Researcher: The target is competence-damage inducible protein from Microbacteriaceae.

Target sequence: MTSELIQRLTQRGMTVAVAESLTGGLLAARLTEVPGASAVFRGGIVAYATDLKHELLGIDSALLEQRGPVDSKVAKLMAVGIANKLSADIGLATTGVAGPDSQGGAEVGTVFIACVGQGSETVEEHHFEGTRNEIRALTVQAALALLARHIN

Starting minibinder sequence: HHHYYSDYLIYLYRKEENGKYFYKIIIDDEDKEKGKRKIKFEEESNKKKSKEEIIKLALEVAKDYAKIYDPKDYEKSIFYYYFF

Co-folded model of the target and the binder:
Amino acid sequence: MTSELIQRLTQRGMTVAVAESLTGGLLAARLTEVPGASAVFRGGIVAYATDLKHELLGIDSALLEQRGPVDSKVAKLMAVGIANKLSADIGLATTGVAGPDSQGGAEVGTVFIACVGQGSETVEEHHFEGTRNEIRALTVQAALALLARHIN
Amino acid sequence: HHHYYSDYLIYLYRKEENGKYFYKIIIDDEDKEKGKRKIKFEEESNKKKSKEEIIKLALEVAKDYAKIYDPKDYEKSIFYYYFF
């Protein structure tokens, strides 16, 4: 799946950047495992702390205070922010609760992924079950699927 | 013996406003053994999708989800969709 995704991005001349929270760099790592990824992968930021979503990705601090980091609009703005900051055609973002504890009223397994660019902005809300590592891995899988559909 | 796969209810919504098109897809997993799970897909696009295109997209999203939760048996799932 990932090698086919990199090939399609290359064929289309599109670049992608990622903004990660709960996945902690796993999404970027998965993309960079493919030889030739440097042609299409611009880079990424792990905006793990909530304030870094403002500092690094430009998300309004008042919005983060009001909604918290696990939110559909925050996920979309993370994707917009990383695409702008790294000059990528596509921004892809992950934020959510991997557990074992809940966060900010969101249950363990609540995940938002967002993909923006090429005339559309998409956010998916998922409710995964599993351990912390399983939820993070499922999030990466779902984010790659969203990216694939976005550029299909 | 029990089959461990789900049937899925898909709710499709659309709206247009000021030259932009909004699509919302809610996918509800009816498998009580795996608990109730719901995906919300929301897209804002500069291009209008036909009814057929929205249905195709919704089925693709639902199938990707089914593969995550029912990797062995997802091809047996039935997808019911309701367009609003």

Modeller: The structures and binding changes are all computed rather than measured, reflecting how a prediction model judges each variant's interface.

Researcher: The first round makes I54L, in the binder's helix. What happens?

Modeller: It is predicted to weaken binding greatly, so the starting sequence remains the working design. Ile54 has no steady contact with the target, yet the leucine variant cannot be placed with confidence. Moving the side chain's branch point might disturb the binder's own packing, but the contacts offer no explanation.

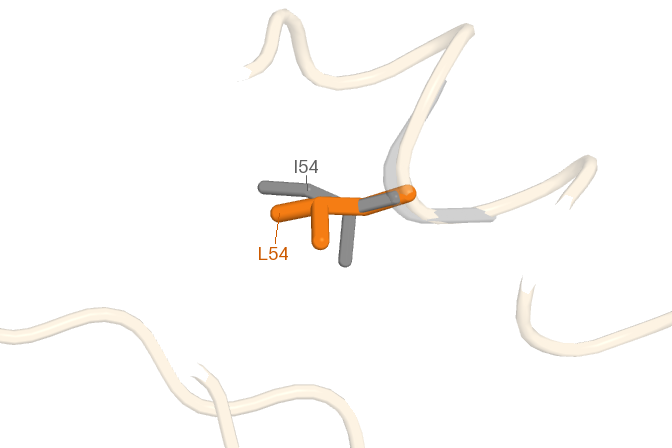
I54L is overlaid on the earlier pose, with the old side chain gray and the new one orange; target residues, blue in these close-ups, are too distant to appear. Only one of the repeated predictions is pictured each time, with dashes for its possible hydrogen bonds; some don't hold up in repeat predictions, and the text doesn't count them.

Researcher: What about F41Q and E42L in the binder's third strand, with L57Y in the helix?

Modeller: That variant is predicted to bind far worse. Phe41 rests against target Thr122 and Glu124, Glu42 pairs its backbone with target Val123, and Leu57 grazes target Arg149. No reliable binding arrangement emerges after the mutations. Polar glutamine may be a poor substitute for the ring, though any of the three could be responsible.

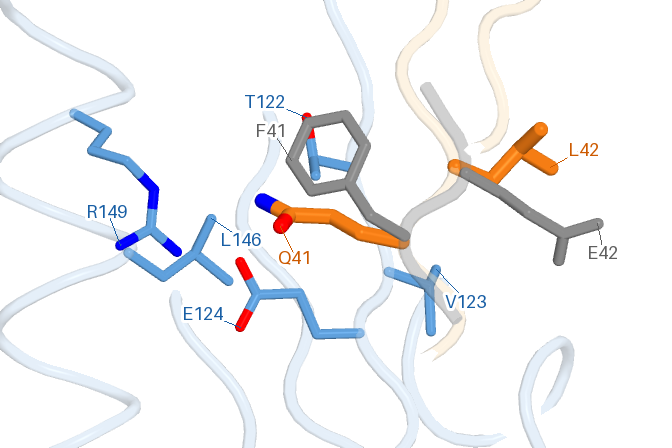
F41Q and E42L are overlaid on the earlier pose beside target Thr122, Val123, Glu124, Leu146 and Arg149.

Researcher: And F41L, E43L and E44D, all along that strand?

Modeller: Together they are expected to hurt badly. Besides the Phe41 packing, the working design has Glu43 lying against target Ser120 and hydrogen bonding to target Thr122, while Glu44 pairs its backbone with target Glu121. The variant's placement is too uncertain to show which contacts survive, and this round cannot separate the mutations.

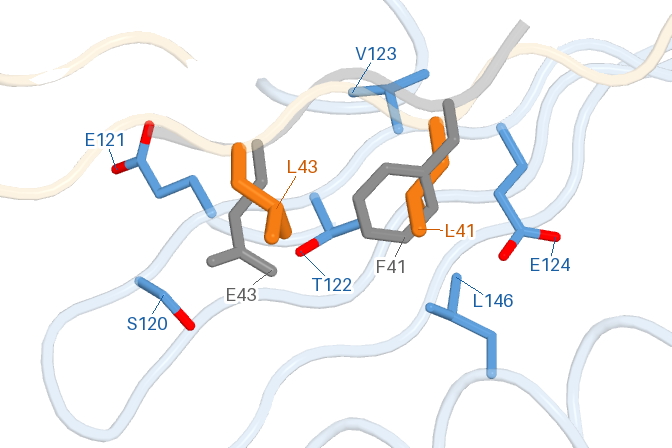
F41L and E43L are overlaid on the earlier pose along target Ser120 through Glu124, with Leu146 also drawn.

Researcher: How does Y69N in the helix fare alone?

Modeller: It is predicted to weaken binding sharply. Tyr69 sits against target Phe128, and with asparagine there the binder has no dependable position. A short polar side chain probably cannot supply the nonpolar surface that suits this ring.

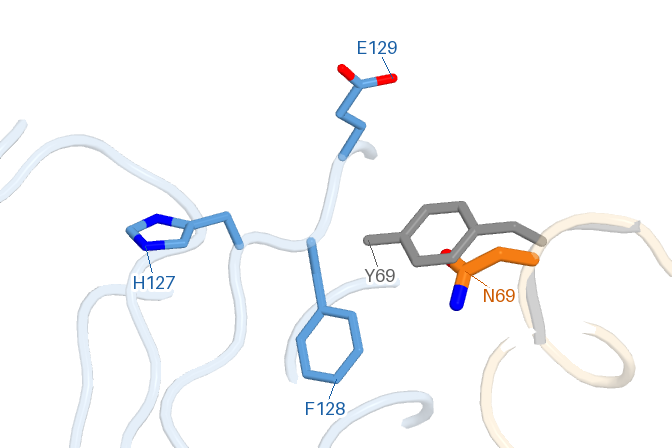
Y69N is overlaid on the earlier pose near target His127, Phe128 and Glu129.

Researcher: What does E42V do by itself?

Modeller: Binding is predicted to be far worse. Glu42 hydrogen bonds to target Val123 through the backbone, which valine could do too, and valine usually suits strands. Even so, the variant yields no convincing complex. The glutamate side chain seems to matter in a way its contacts do not reveal.

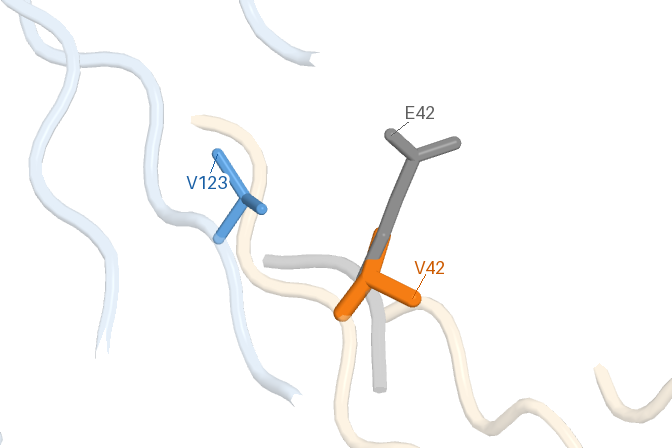
E42V is overlaid on the earlier pose next to target Val123.

Researcher: Next come K40V and E43L in the strand, with D64Y in the helix.

Modeller: These are expected to hurt a great deal. Lys40 pairs with and leans against target Glu125, Glu43 hydrogen bonds to target Thr122, and Asp64 forms a salt bridge with target Arg149. The new contacts are uncertain, but leucine's side chain cannot hydrogen bond and tyrosine lacks aspartate's charge. Either loss could contribute, as could removing the lysine.

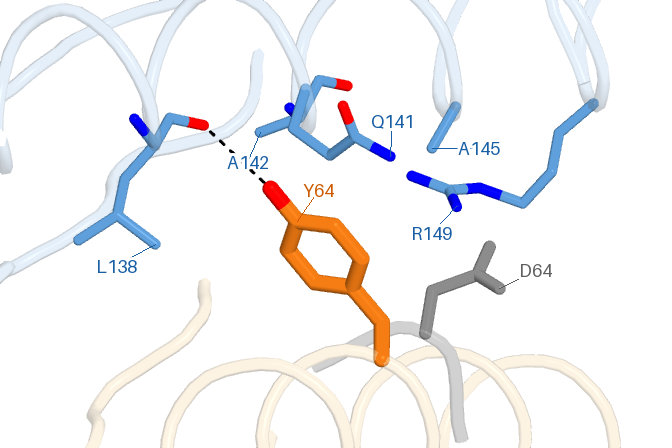
D64Y is shown with target Leu138, Gln141, Ala142, Ala145 and Arg149.

Researcher: K34E reverses a charge in a binder loop. What follows?

Modeller: Predicted binding is about the same, and the mutation is not kept. Neither lysine nor glutamate makes steady contact with the target here, which may be why the charge matters little.

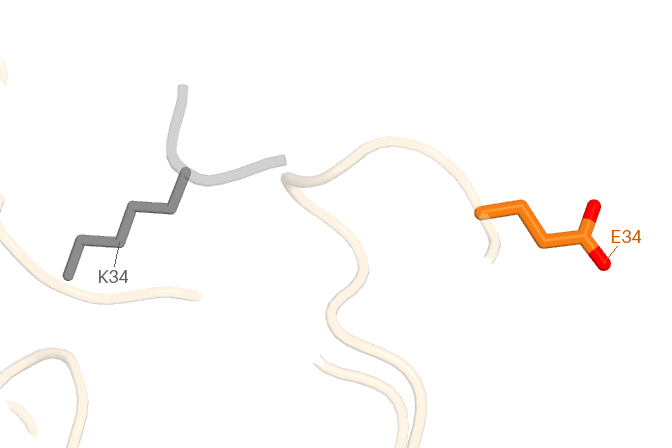
K34E is shown with the old binder overlaid on the new pose and no target residue near enough to draw.

Researcher: What about F41L together with the loop mutations K32P and D73N?

Modeller: This combination is predicted to strengthen binding, and it becomes the working design. Leu41 lies against target Thr122 and Glu124 as phenylalanine did, so a smaller hydrophobic group appears sufficient. Binder Glu43 trades its hydrogen bond to target Thr122 for packing. Neither loop position has steady target contact before or after, and no single mutation can take the credit. The result does suggest that the earlier loss with F41L involved its companions, E43L and E44D.

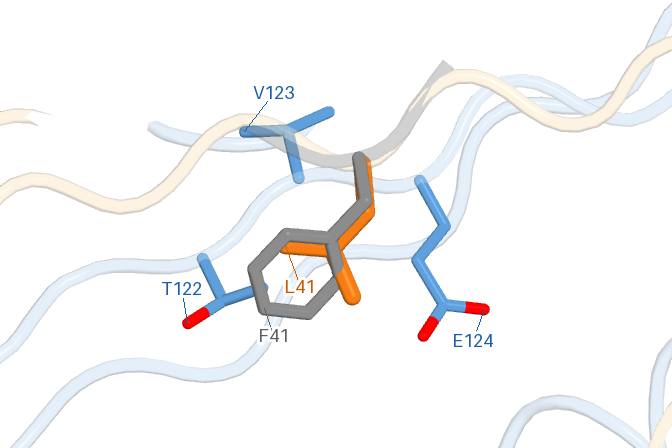
F41L is shown with target Thr122, Val123 and Glu124.

Researcher: On that new background, how does I39V in the third strand do?

Modeller: It is expected to make little difference, so Ile39 stays. Both side chains nestle against target His126, suggesting that isoleucine's extra carbon is dispensable. Binder Tyr69 gains a hydrogen bond to the backbone of target His127, without evident benefit.

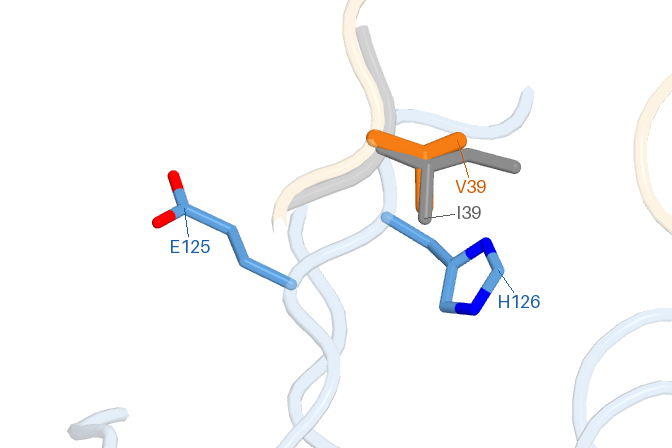
I39V is shown beside target Glu125 and His126.

Researcher: And K40R and E44R in the strand, plus V61W in the helix?

Modeller: They are predicted to weaken binding greatly. Both arginines keep the backbone pairing, Arg40 adds packing and a salt bridge with target Glu125, and Arg44 removes a like-charge pairing with target Glu121. However, Trp61 contacts and hydrogen bonds to target Glu124, whereas Val61 lay against target Arg149, and binder Glu43 loses its packing with target Thr122. The bulky tryptophan may disturb the fit, but it is not tested alone. Attractive individual contacts need not add up to a better interface.

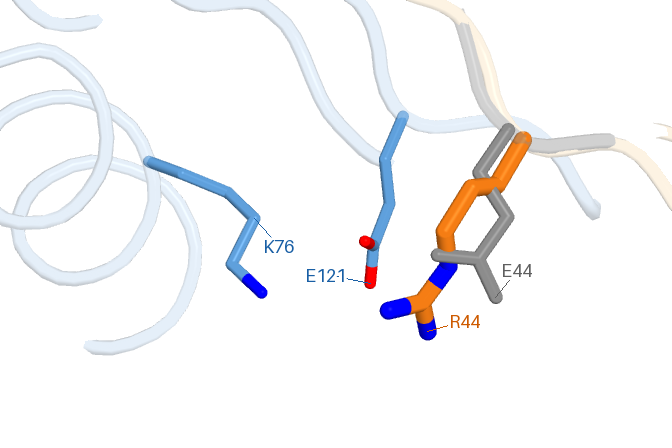
E44R is shown with target Lys76 and Glu121.

Researcher: What is the effect of S45P, further along the strand?

Modeller: The variant is predicted to bind much worse. Serine and proline both just brush target Gly119 and Ser120, and binder Lys40 even gains packing against target Glu125, so the contacts do not account for it. Proline restricts the backbone and lacks an amide hydrogen, which plausibly strains the strand.

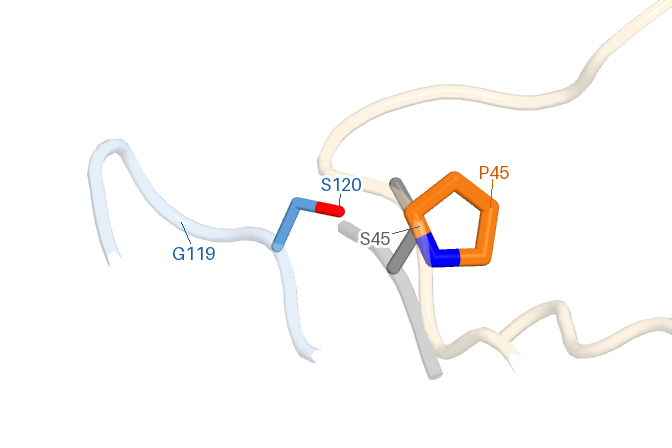
S45P is shown near target Gly119 and Ser120.

Researcher: How about R37L in the loop, E42L in the strand and D64P in the helix?

Modeller: That set is expected to hurt severely. Arg37 only skims target His127, Glu42 pairs with target Val123, and Asp64 touches target Ala145 while bridging to target Arg149. The variant has no trustworthy placement. Proline removes the charge and may kink the helix, and replacing Glu42 has accompanied large losses before, so there are several possible causes.

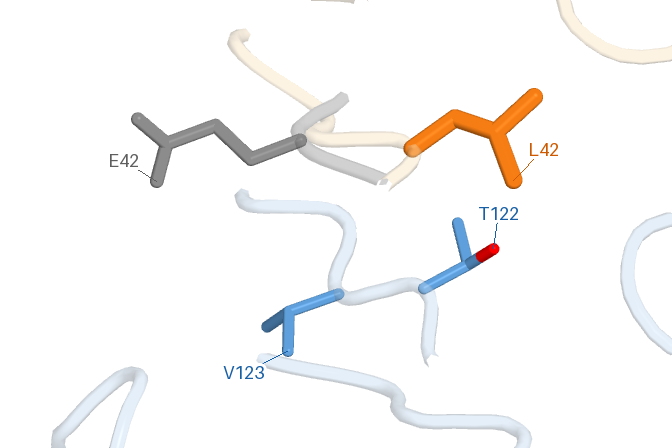
E42L is overlaid on the earlier pose beside target Thr122 and Val123.

Researcher: What comes of L41N and E43N in the strand, with I68M in the helix?

Modeller: Predicted binding is essentially unchanged, and the working design stands. Asn41 gives up leucine's contact with target Thr122 but still meets target Glu124, now with a hydrogen bond. Asn43 replaces glutamate's packing with hydrogen bonds to target Ser120, Thr122 and the Glu121 backbone. Met68 covers target Leu138, Gln141 and Ala142, as Ile68 does, and also reaches target Phe128. Gains and losses may cancel.

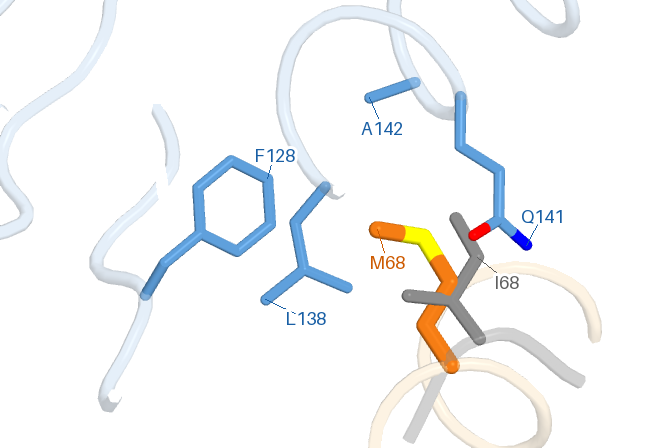
I68M is shown with target Phe128, Leu138, Gln141 and Ala142.

Researcher: And R37V, I39V and Y69I, spanning loop, strand and helix?

Modeller: These are expected to help, and all three enter the working design. Each keeps its predecessor's target partner: Val37 grazes His127, Val39 rests on His126, and Ile69 meets Phe128. Binder Lys40 gains packing against target Glu125, and binder Glu43 regains its hydrogen bond to target Thr122. I39V was neutral alone, which points to the other mutations or the combination. Given the Y69N result, position 69 seems to need hydrophobic bulk, though not necessarily a ring.

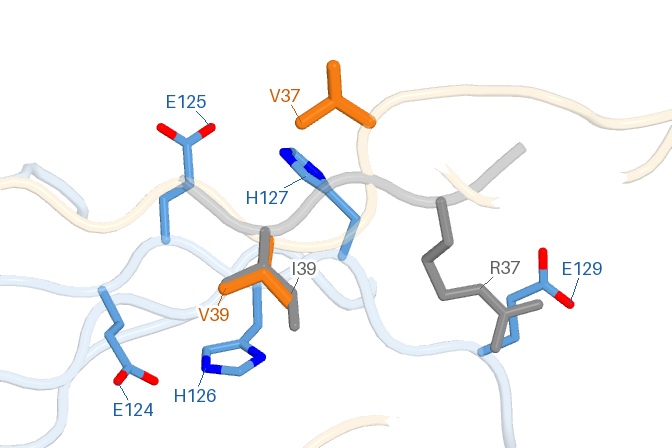
I39V and R37V are shown with target Glu124, Glu125, His126, His127 and Glu129.

Researcher: From there, what do V37L, V39T and K40Y do?

Modeller: They are predicted to weaken binding drastically. Val37 has only glancing contact with target His127, but Val39 sits against target His126, and Lys40 engages target Glu125 through backbone pairing, packing and a salt bridge. Where the variant would sit is unclear. Threonine adds polarity at a packing site and tyrosine removes the positive charge, and either might be costly.

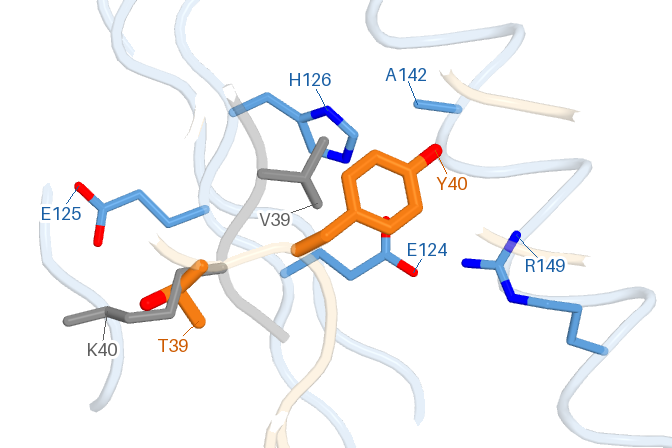
K40Y and V39T are overlaid on the earlier pose with target Glu124, Glu125, His126, Ala142 and Arg149.

Researcher: What about G35A, in the binder loop?

Modeller: It is predicted to bind better and is kept. Neither residue contacts the target steadily, and two hydrogen bonds disappear: the backbone link from binder Lys38 to target His127, and the one from binder Glu43 to target Thr122. The contacts therefore do not explain the gain. Alanine may steady the loop by limiting its flexibility.

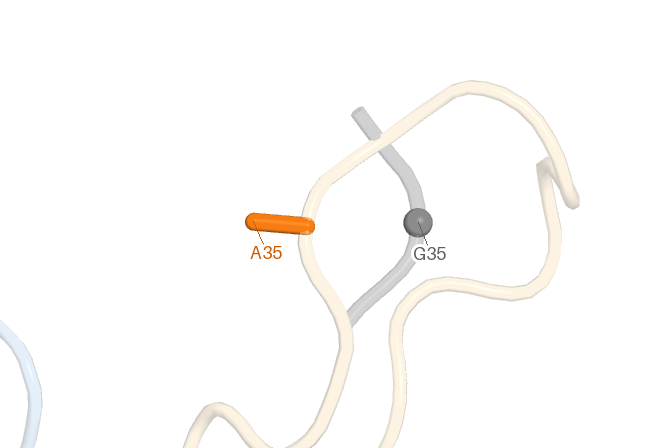
G35A is shown with no target residue close enough to draw.

Researcher: Which design is best overall?

Modeller: The one with K32P, G35A, R37V, I39V, F41L, Y69I and D73N. It is predicted to bind far better than the start, with a confidently modelled interface.

Final sequence: HHHYYSDYLIYLYRKEENGKYFYKIIIDDEDPEKAKVKVKLEEESNKKKSKEEIIKLALEVAKDYAKIIDPKNYEKSIFYYYFF

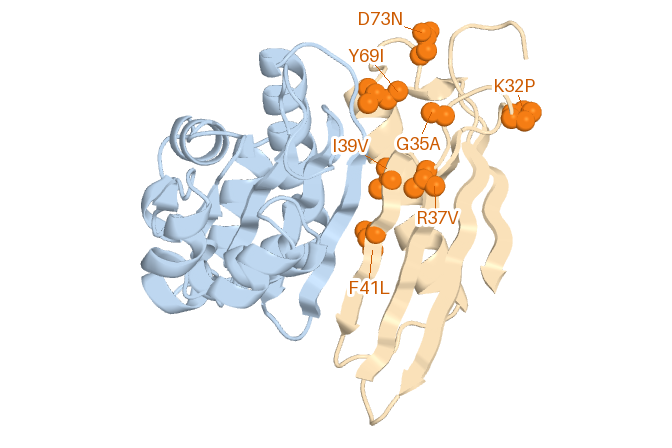
The final complex shows the target in pale blue and the binder in pale orange, with side chains that differ from the start as orange spheres.

Researcher: So what does this target want from a binder?

Modeller: The predictions favor a strand that pairs with the target's own, joining the backbones of binder residues 40, 42 and 44, and loop residue 46, to target Glu125, Val123, Glu121 and Gly119. Along it, they favor valine or isoleucine at 39 against target His126, lysine at 40, glutamate at 42, and leucine at 41 over target Thr122 and Glu124. Position 43 appears to suit a polar side chain, and asparagines at 41 and 43 are tolerated together with Met68.

From the binder's helix, they favor hydrophobic side chains at 68, against target Leu138, Gln141 and Ala142, and at 69, against target Phe128. Compact Val61 and acidic Asp64 both meet target Arg149.

The predictions argue against proline at 45, a small polar residue at 69, hydrophobic replacements at 42, and even leucine at 54. Leucine at 43, tryptophan at 61 and replacements for Lys40, Glu44 or Asp64 also look risky, though they appear only in combinations. Loops deserve attention too, since alanine at 35 improves predicted binding without any steady contact with the target.